The target is a halobacterial output domain-containing protein from Halorussus; the sequence used may cover only one domain of it. The binding site spans several strands and neighbouring loops, and the binder is a 122-residue nanobody.

Target sequence: MSEKQSAVRRKTLLTHELEADQTPSEGVVAAVSSASGTDPGAMEPLATSIDPDAVDALFADHYDGTARGTGLVQFSYAGYEVVVNGDGLVSVLDDS

Starting nanobody: QVQLQESGGGLVQAGGSLRLSCAASGRTDDIEAMGWFRQAPGKEREFVAAVSRTGDRTYNADSVKGRFTISRDNAKNTVSLQMNSLKPEDTAVYYCAASLIESTNEELYDYWGQGTQVTVSS

Computed backbone of the complex, before any changes:
């Protein structure tokens, strides 16, 4: 009935488009760094929240760059809700 | 609760143009993307185009790049799809959709219009 109400209440703080030479895990750290204002070196390691190699493997690069990912990963990291999906976008949501 | 209403569909000859519009009403403050998907008879619904909340990013499926242009008027909460150089393969029901997360992935679109038919004759 209203299972989607909780998702509607979260606010997107920023959306980061992955660069061609940037892995999804690198993009997650960059996006959260930007949203929080915290340097990447001062942030908790991504590995404490999710296996970075597993995220990167799930969205492995295709040489043509047109992989239409049906994959979607959503997890908490550094106090934010993070959504990574196969279209090359990383969204950082306010986890409130 | 977001309500979406499409308009502008119709019958057009190949090579012709149509402009679709979609008006959003209700609780629209948190919409991060609006876009268009289409479904031909017997086929899966597919992504056509999307635009970010501010309009600074637009996305187009490869099959429509160079022919379709999406635009957004935030003051009116409306999205338009200009469809040029139409082909019979573009025949489908076109759905306006809205998402709380900027994406081209149909799974992240929670709000959907009723659809408007576009028919391109040869």
């Amino acid at each position: 009935m209203s299972e989607k109400q909780s998702a509607v209440r979260r606010k997107t703080l920023l959306t980061h488009e992955l660069e061609a030479d940037q892995t999804p895990s690198e993009g997650v750290v960059a996006a959260v760094s930007s949203a929080s204002g915290t340097d990447p070196g001062a942030m908790e390691p991504l590995a404490t929240s999710i296996d970075p190699d597993a995220v990167d493997a799930l969205f492995a690069d295709h040489y043509d760059g047109t992989a239409r990912g049906t994959g979607l990963v959503q997890f908490s990291y550094a106090g934010y809700e993070v959504v990574v999906n196969g279209d090359g976008l990383v969204s950082v949501l306010d986890d409130s | 609760q977001v309500q979406l209403q499409e308009s502008g569909g119709g019958l057009v000859q190949a090579g012709g143009s149509l402009r679709l519009s979609c008006a959003a009403s209700g609780r629209t403050d948190d919409i991060e993307a609006m876009g268009w998907f289409r479904q031909a008879p017997g086929k899966e619904r597919e992504f056509v185009a999307a635009v970010s909340r501010t309009g600074d990013r637009t996305y187009n499926a490869d099959s429509v790049k160079g022919r379709f242009t999406i635009s957004r008027d935030n003051a009116k909460n409306t999205v338009s799809l200009q469809m040029n150089s139409l082909k019979p393969e573009d025949t489908a029901v076109y759905y306006c959709a809205a998402s709380l997360i900027e994406s081209t992935n149909e799974e992240l679109y929670d709000y959907w219009g009723q659809g408007t038919q576009v028919t391109v004759s040869s």

Numbering runs sequentially along each chain, not by an antibody scheme. Nothing here is measured: all structures and effects on binding are model predictions.

At the start, the binder's CDR3 makes most of the contact. Its L100 hydrogen-bonds through the backbone to target T12, and its S103 and T104 bond to target D87. Binder I101, E102 and L108 rest on target L93, T15 and L72, respectively. Outside CDR3, binder E32 meets target T12, binder Y59 meets target L89, and binder R27 lies near the like-charged target R9. Each step applies swaps to the working design, the best so far.

## Step 1: positions 105 and 107

The N105D+E107S variant seems, by prediction, to bind much less strongly than the starting design, which is kept. Both CDR3 residues make only light contact beforehand, N105 with target G69, G71, N85 and D87, and E107 with target L72. The variant has no reliable pose. An aspartate near target D87 could be repelled, but such faint contacts do not explain so large a loss.

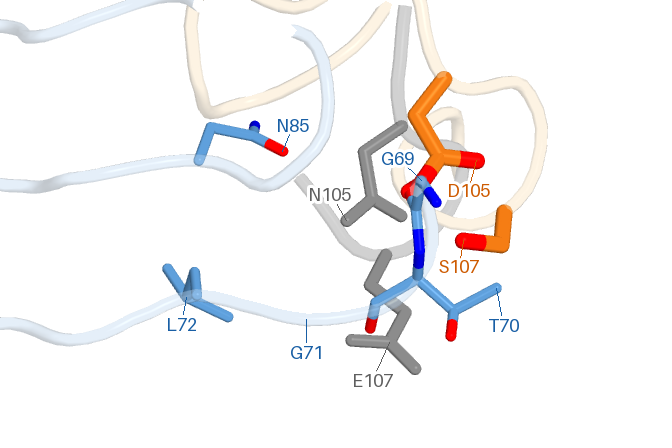
N105D+E107S beside target G69, G71, L72 and N85, with old side chains gray, new ones orange and target residues blue. The close-ups each come from a single predicted structure, whose polar contacts are dashed; some don't hold up in repeat predictions, and the text doesn't count them.

## Step 2: positions 57 and 102

The R57S+E102H variant, set against the working design, is a far weaker predicted binder and is dropped. In CDR2, R57 grazes target T15 and E17, while E102 in CDR3 lies against T15. The model cannot place the variant with confidence. Serine removes a positive charge near target E17, and histidine replaces a flexible chain with a ring; either could contribute.

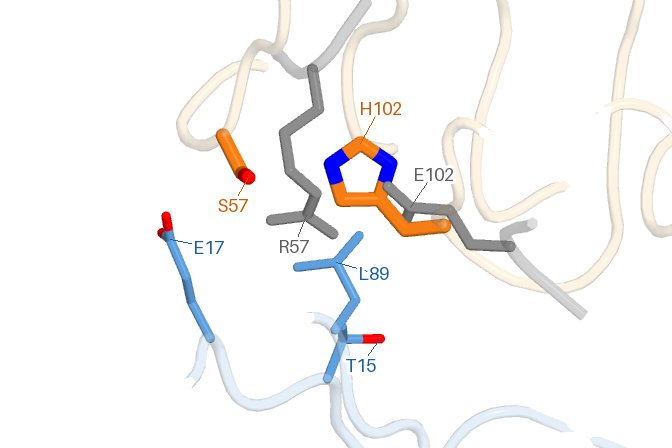
R57S+E102H with target T15, E17 and L89.

## Step 3: position 101

Against the working design, the I101L variant loses on predicted affinity and is set aside. In CDR3, isoleucine sits firmly on target L93, whereas leucine only brushes target T12, V83, S91 and L93. The two side chains are equal in size and similarly hydrophobic, so this strand surface probably prefers the shape of isoleucine, which branches closer to the backbone.

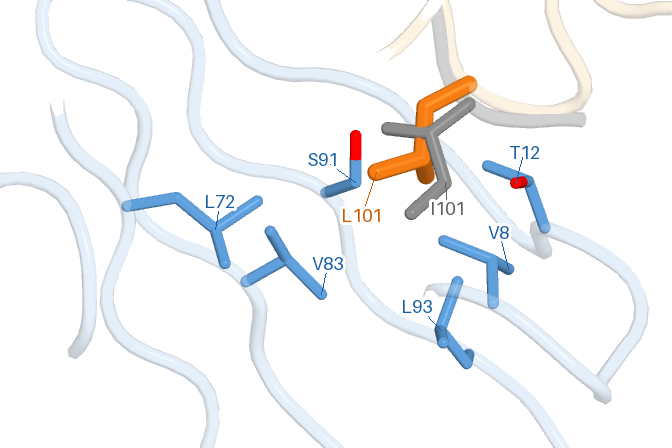
I101L among target T12, V83, S91 and L93.

## Step 4: position 102

The E102R variant is predicted to bind more strongly and becomes the working design. Arginine keeps the glutamate's contact with target T15, extends to L89 and forms a salt bridge with E17. Elsewhere, binder R57 gains its own salt bridge to target E17, binder Y59 hydrogen-bonds to E17, and binder N105 bonds to target N85. The gain may come from this wider network as much as from the new charge.

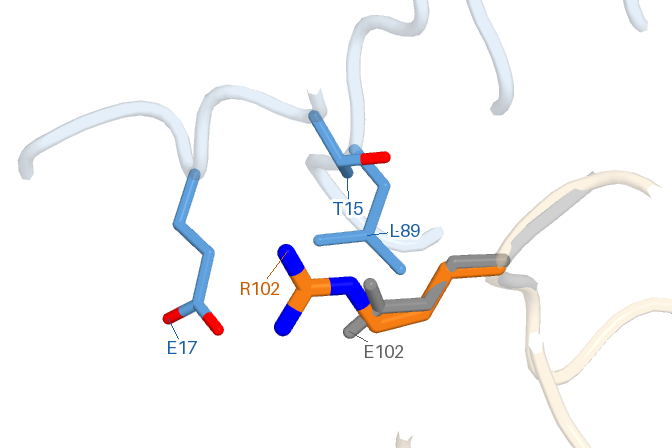
E102R with target T15, E17 and L89.

## Step 5: positions 103 and 104

The S103G+T104S variant is a stronger binder in the model and is carried forward. Glycine gives up the S103 hydrogen bond to target D87 and only skims N85, D87 and L89, while S104 preserves the threonine's backbone and side-chain bonds to D87.

Nearby, binder R102 gains a backbone bond to target N85. Binder N105 trades its bond to N85 for one to the target G71 backbone and settles on L72, and binder Y59 loses its bond to target E17. Smaller residues may let CDR3 seat more closely, though neither swap is tested alone.

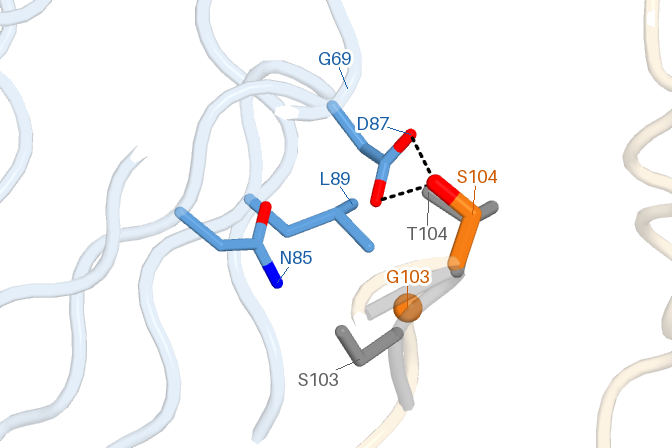
S103G+T104S near target G69, N85, D87 and L89, with the old binder laid onto the new pose.

## Step 6: position 57

The R57E variant loses to the working design on computed affinity and is not kept. The CDR2 arginine lies against target E17 and forms a salt bridge with it; glutamate instead puts a negative charge beside that acid. Binder E107 gains contact with target L72, but this apparently does not offset turning an attraction into a repulsion.

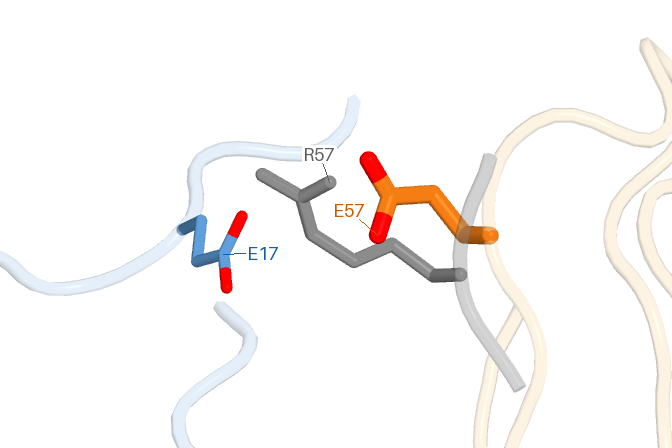
R57E next to target E17.

## Step 7: positions 100 and 102

The L100Q+R102S variant is expected to bind much less strongly, so the working design stands. Both CDR3 positions keep their backbone hydrogen bonds, to target T12 and N85. However, glutamine loses the leucine's contact with target R9, and serine loses the arginine's packing on target T15 and L89 and its salt bridge to E17. Backbone bonds alone appear insufficient here.

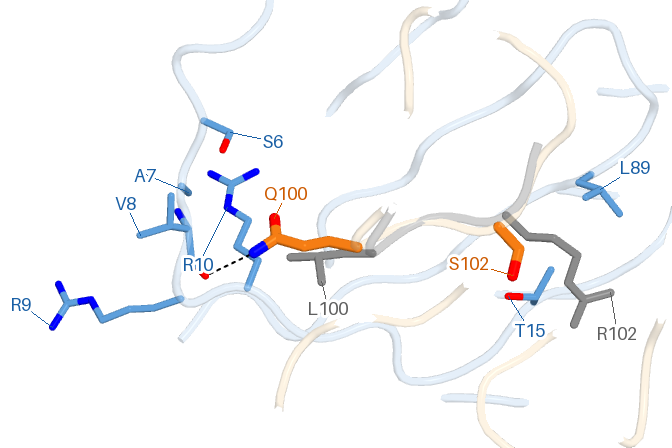
L100Q+R102S with target R9, R10, T15 and L89.

## Step 8: positions 102 and 104

The R102K+S104D variant is a far weaker predicted binder than the working design and is discarded. No dependable pose emerges. Lysine retains the positive charge of R102 but lacks its broad, flat end group. Aspartate replaces a hydroxyl that bonds to target D87 with a like charge, a plausible source of repulsion, although the two effects cannot be separated.

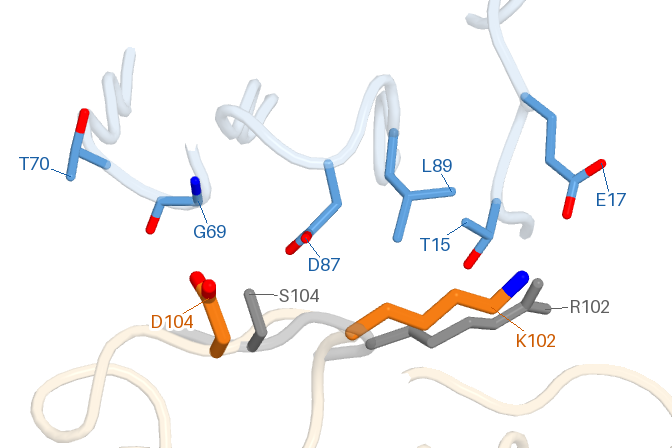
R102K+S104D near target T15, E17, D87 and L89, with the variant laid onto the earlier pose.

## Step 9: positions 52, 102 and 107

The S52N+R102E+E107R variant wins on predicted affinity and becomes the working design. Position 52, in CDR2, has no stable target contact before or after. The restored E102 loses the salt bridge to target E17 but keeps the packing on T15 and L89 and the backbone bond to N85. R107 lies against target L72, which the glutamate only grazed.

Binder Y59 shifts from target L89 to D87, binder L100 leaves target R9, and binder R57 keeps its salt bridge to target E17 without the close packing. Better coverage of L72 may help, but no single swap can be credited. A positive charge at 102 is evidently dispensable in this combination.

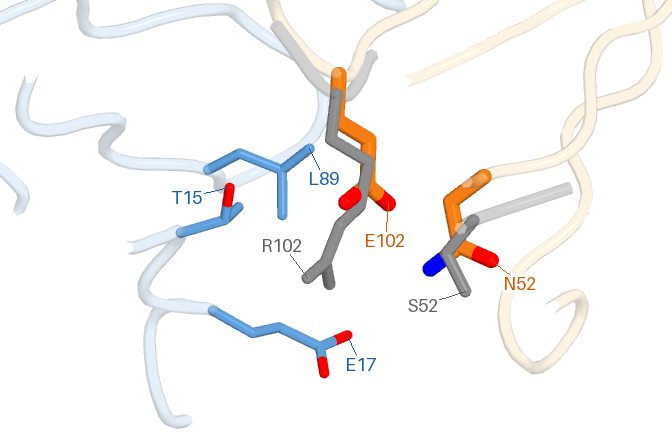
S52N and R102E, shown with target T15, E17 and L89.

## Step 10: position 105

The N105D variant seems, in the model, to bind about as strongly as the working design, which stays in place. The asparagine now bonds to the target G69 backbone and rests on L72; aspartate only lightly touches target T70, L72 and D87. The contacts do not explain the tie. It hints that E107S contributed to the loss in step 1, although the background has since changed.

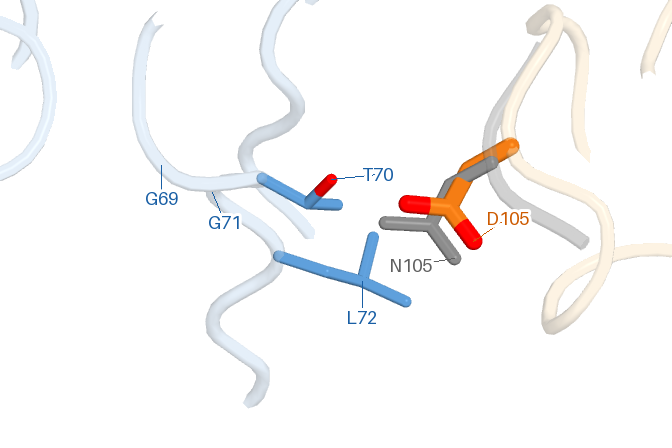
N105D beside target G69, T70, G71 and L72.

## Step 11: positions 59, 100 and 107

The Y59G+L100I+R107W variant is a much weaker binder by prediction and is dropped. Its placement on the target is uncertain. Glycine removes the CDR2 ring that rests on target D87, isoleucine adds a branch beside the backbone that bonds to target T12, and tryptophan puts a rigid ring where arginine meets target L72. Any of these could disturb the fit.

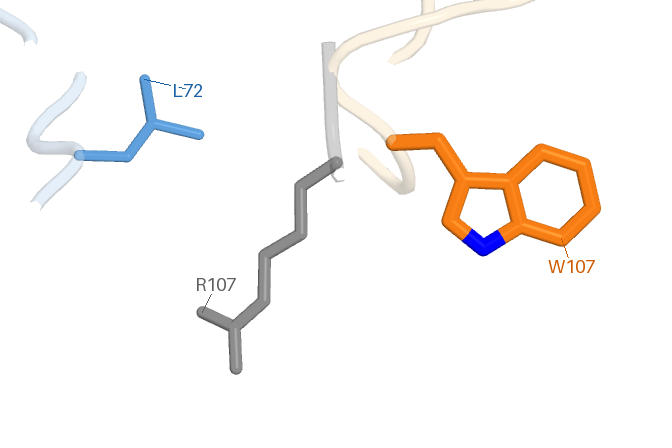
The R107W swap beside target L72, with the variant laid onto the earlier pose.

## Step 12: positions 101 and 108

Against the working design, the I101L+L108D variant loses heavily on predicted affinity and is rejected. Beforehand, I101 covers target V83 and L93, and L108 covers target L72; afterwards, no pose is convincing. Leucine at 101 is already unfavorable in step 3, and aspartate at 108 probably adds the cost of a charge against a hydrophobic side chain.

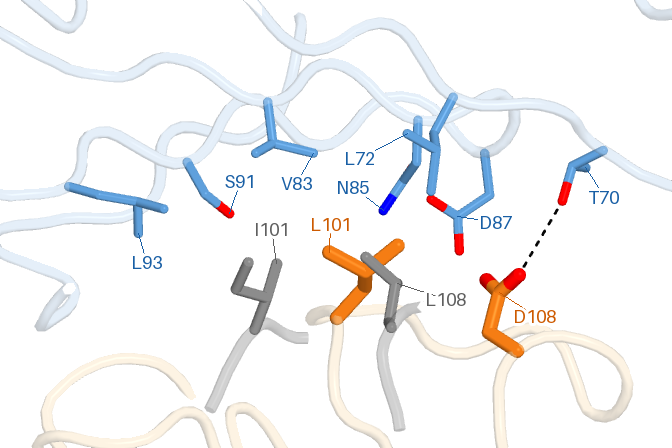
I101L+L108D with target L72, V83 and L93.

## Step 13: position 102

The E102Y variant is predicted to bind far less strongly and is not retained. Glutamate lies across target T15 and L89 and bonds through its backbone to N85, whereas the tyrosine variant finds no trustworthy pose. Since both glutamate and arginine are accommodated, this spot probably suits a long, flexible chain better than a bulky ring.

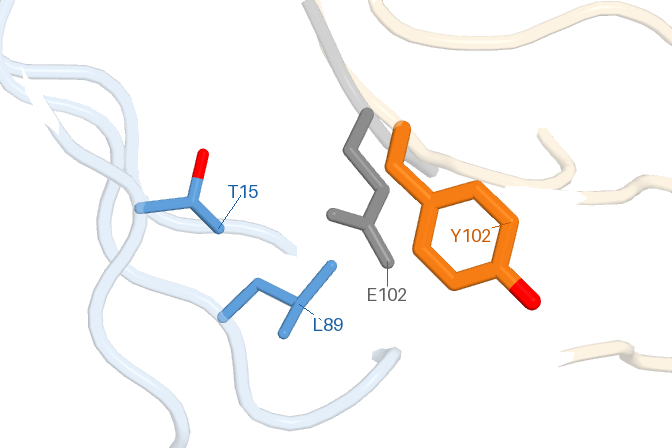
E102Y near target T15 and L89, with the variant laid onto the earlier pose.

## Step 14: positions 32, 104 and 107

The E32Y+S104T+R107Y variant is a far weaker computed binder, leaving the working design unchanged. In CDR1, Y32 keeps the contact with target T12 and adds T15. T104 retains the bonds to target D87 and also presses against it. Y107, however, makes no lasting contact, and binder N105 and Y59 lose their packing on target L72 and D87, respectively. The loss may reflect this thinner coverage, especially of L72.

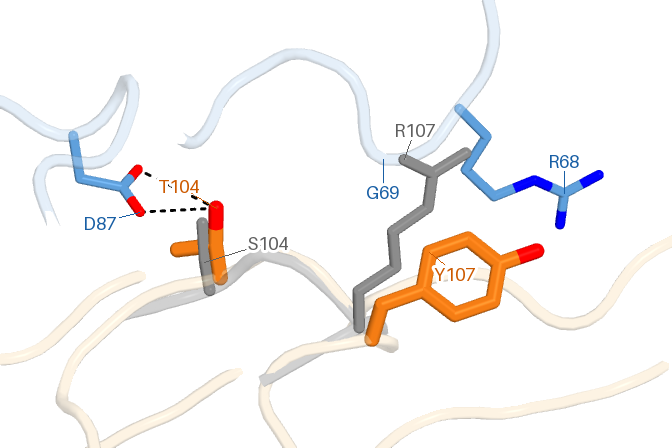
S104T and R107Y near target R68, G69 and D87, with the old binder laid onto the new pose.

## Step 15: positions 105 and 108

The N105D+L108E variant loses by a wide margin on predicted affinity and is set aside. Both original residues rest on target L72, and the variant cannot be placed reliably. Because N105D alone is neutral on this background, the likely cause is L108E, alone or in combination. As in step 12, an acid replaces a leucine at a hydrophobic contact.

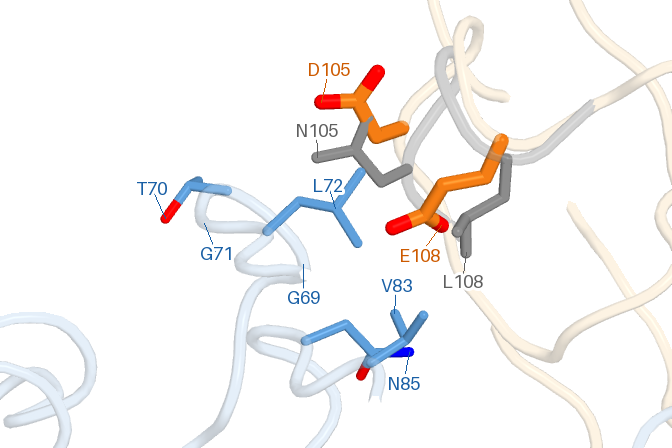
N105D+L108E around target G69, L72 and V83, with the variant laid onto the earlier pose.

## Step 16: positions 57, 101 and 102

The R57T+I101K+E102G variant is expected to bind much less strongly and is discarded. The model offers no credible pose. Threonine cannot form the salt bridge to target E17, lysine brings a charge to hydrophobic target V83 and L93, and glycine has no side chain to lay on target T15 and L89. Their individual costs are unresolved.

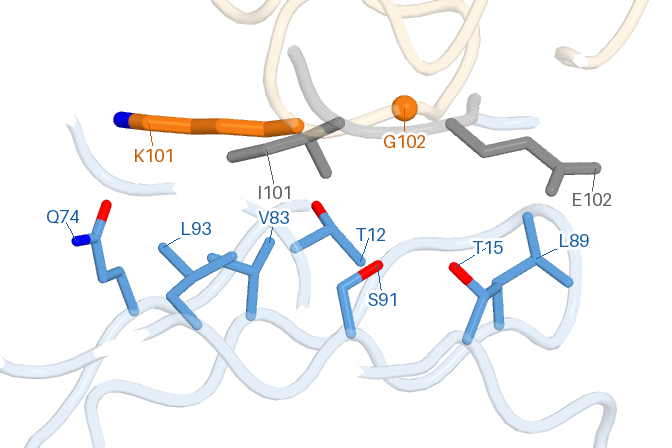
I101K and E102G near target T15, V83, L89 and L93, with the variant laid onto the earlier pose.

## Step 17: positions 103 and 108

The G103R+L108M variant, set against the working design, is a much weaker predicted binder and is not adopted. Its binding position is unsettled. G103 sits by target N85, D87 and L89, where arginine may lack room despite its attraction to D87. Methionine keeps 108 hydrophobic but could fit target L72 differently, so neither swap is cleared.

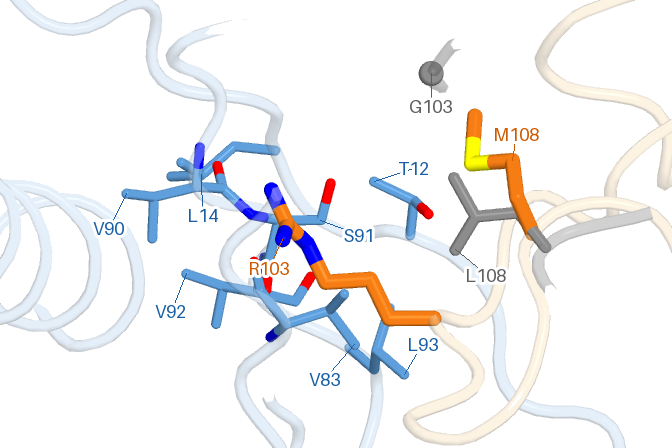
G103R+L108M with target T12, V83, S91 and L93, the variant laid onto the earlier pose.

## Step 18: positions 59 and 101

Against the working design, the Y59H+I101T variant loses badly on modelled affinity and is dropped. Histidine keeps the tyrosine's contact with target D87, and binder R57 gains one with target L89. Threonine still meets target V83 but no longer reaches L93. That loss echoes step 3 and is the likelier cause, though Y59H may contribute.

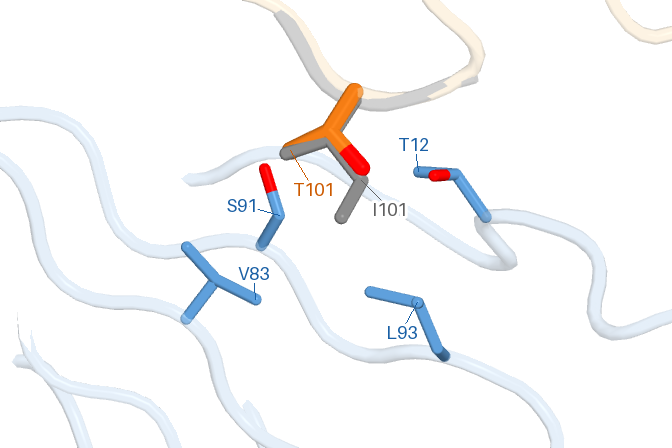
The I101T swap among target T12, V83, S91 and L93.

## The resulting design

The best design is that of step 9, which differs from the start by S52N+S103G+T104S+E107R.

Final sequence: QVQLQESGGGLVQAGGSLRLSCAASGRTDDIEAMGWFRQAPGKEREFVAAVNRTGDRTYNADSVKGRFTISRDNAKNTVSLQMNSLKPEDTAVYYCAASLIEGSNERLYDYWGQGTQVTVSS

It is predicted to bind far more strongly than the starting nanobody, and its interface is modelled with confidence. Beyond the contacts already described, binder D30 forms a salt bridge with target R9 and rests on K11, and framework D62 pairs with target R68.

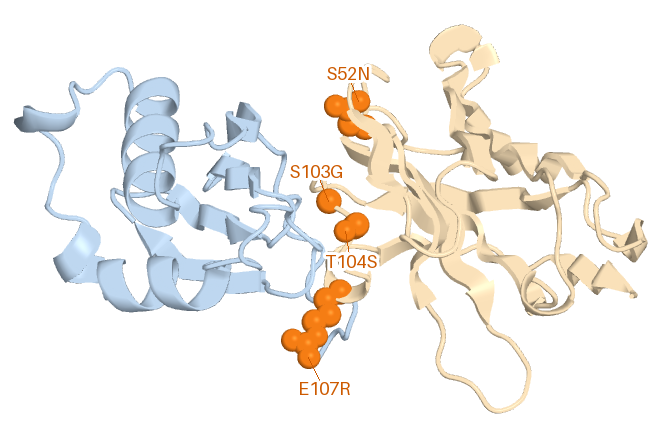
The final complex, with the target pale blue, the binder pale orange and side chains that differ from the start as orange spheres.

## What the target wants

The predictions favor an interface carried by CDR3, with backbone bonds from binder positions 100, 102 and 104 to target T12, N85 and D87. They favor isoleucine at 101 over target V83 and L93, and a long, flexible glutamate or arginine at 102 across target T15 and L89. The small pair G103 and S104 fares well, with the serine hydroxyl bonding to target D87. Target L72 is best covered by binder L108 and R107, though the evidence for both comes from combined swaps; 105 accepts asparagine or aspartate. In CDR2, arginine at 57 complements target E17.

The clearest things to avoid, each tested alone, are leucine at 101, tyrosine at 102 and glutamate at 57. Combined swaps also argue, less firmly, against polar residues at 101, very short side chains at 102, bulk at 103, aromatic rings at 107, and acids at 104 or 108.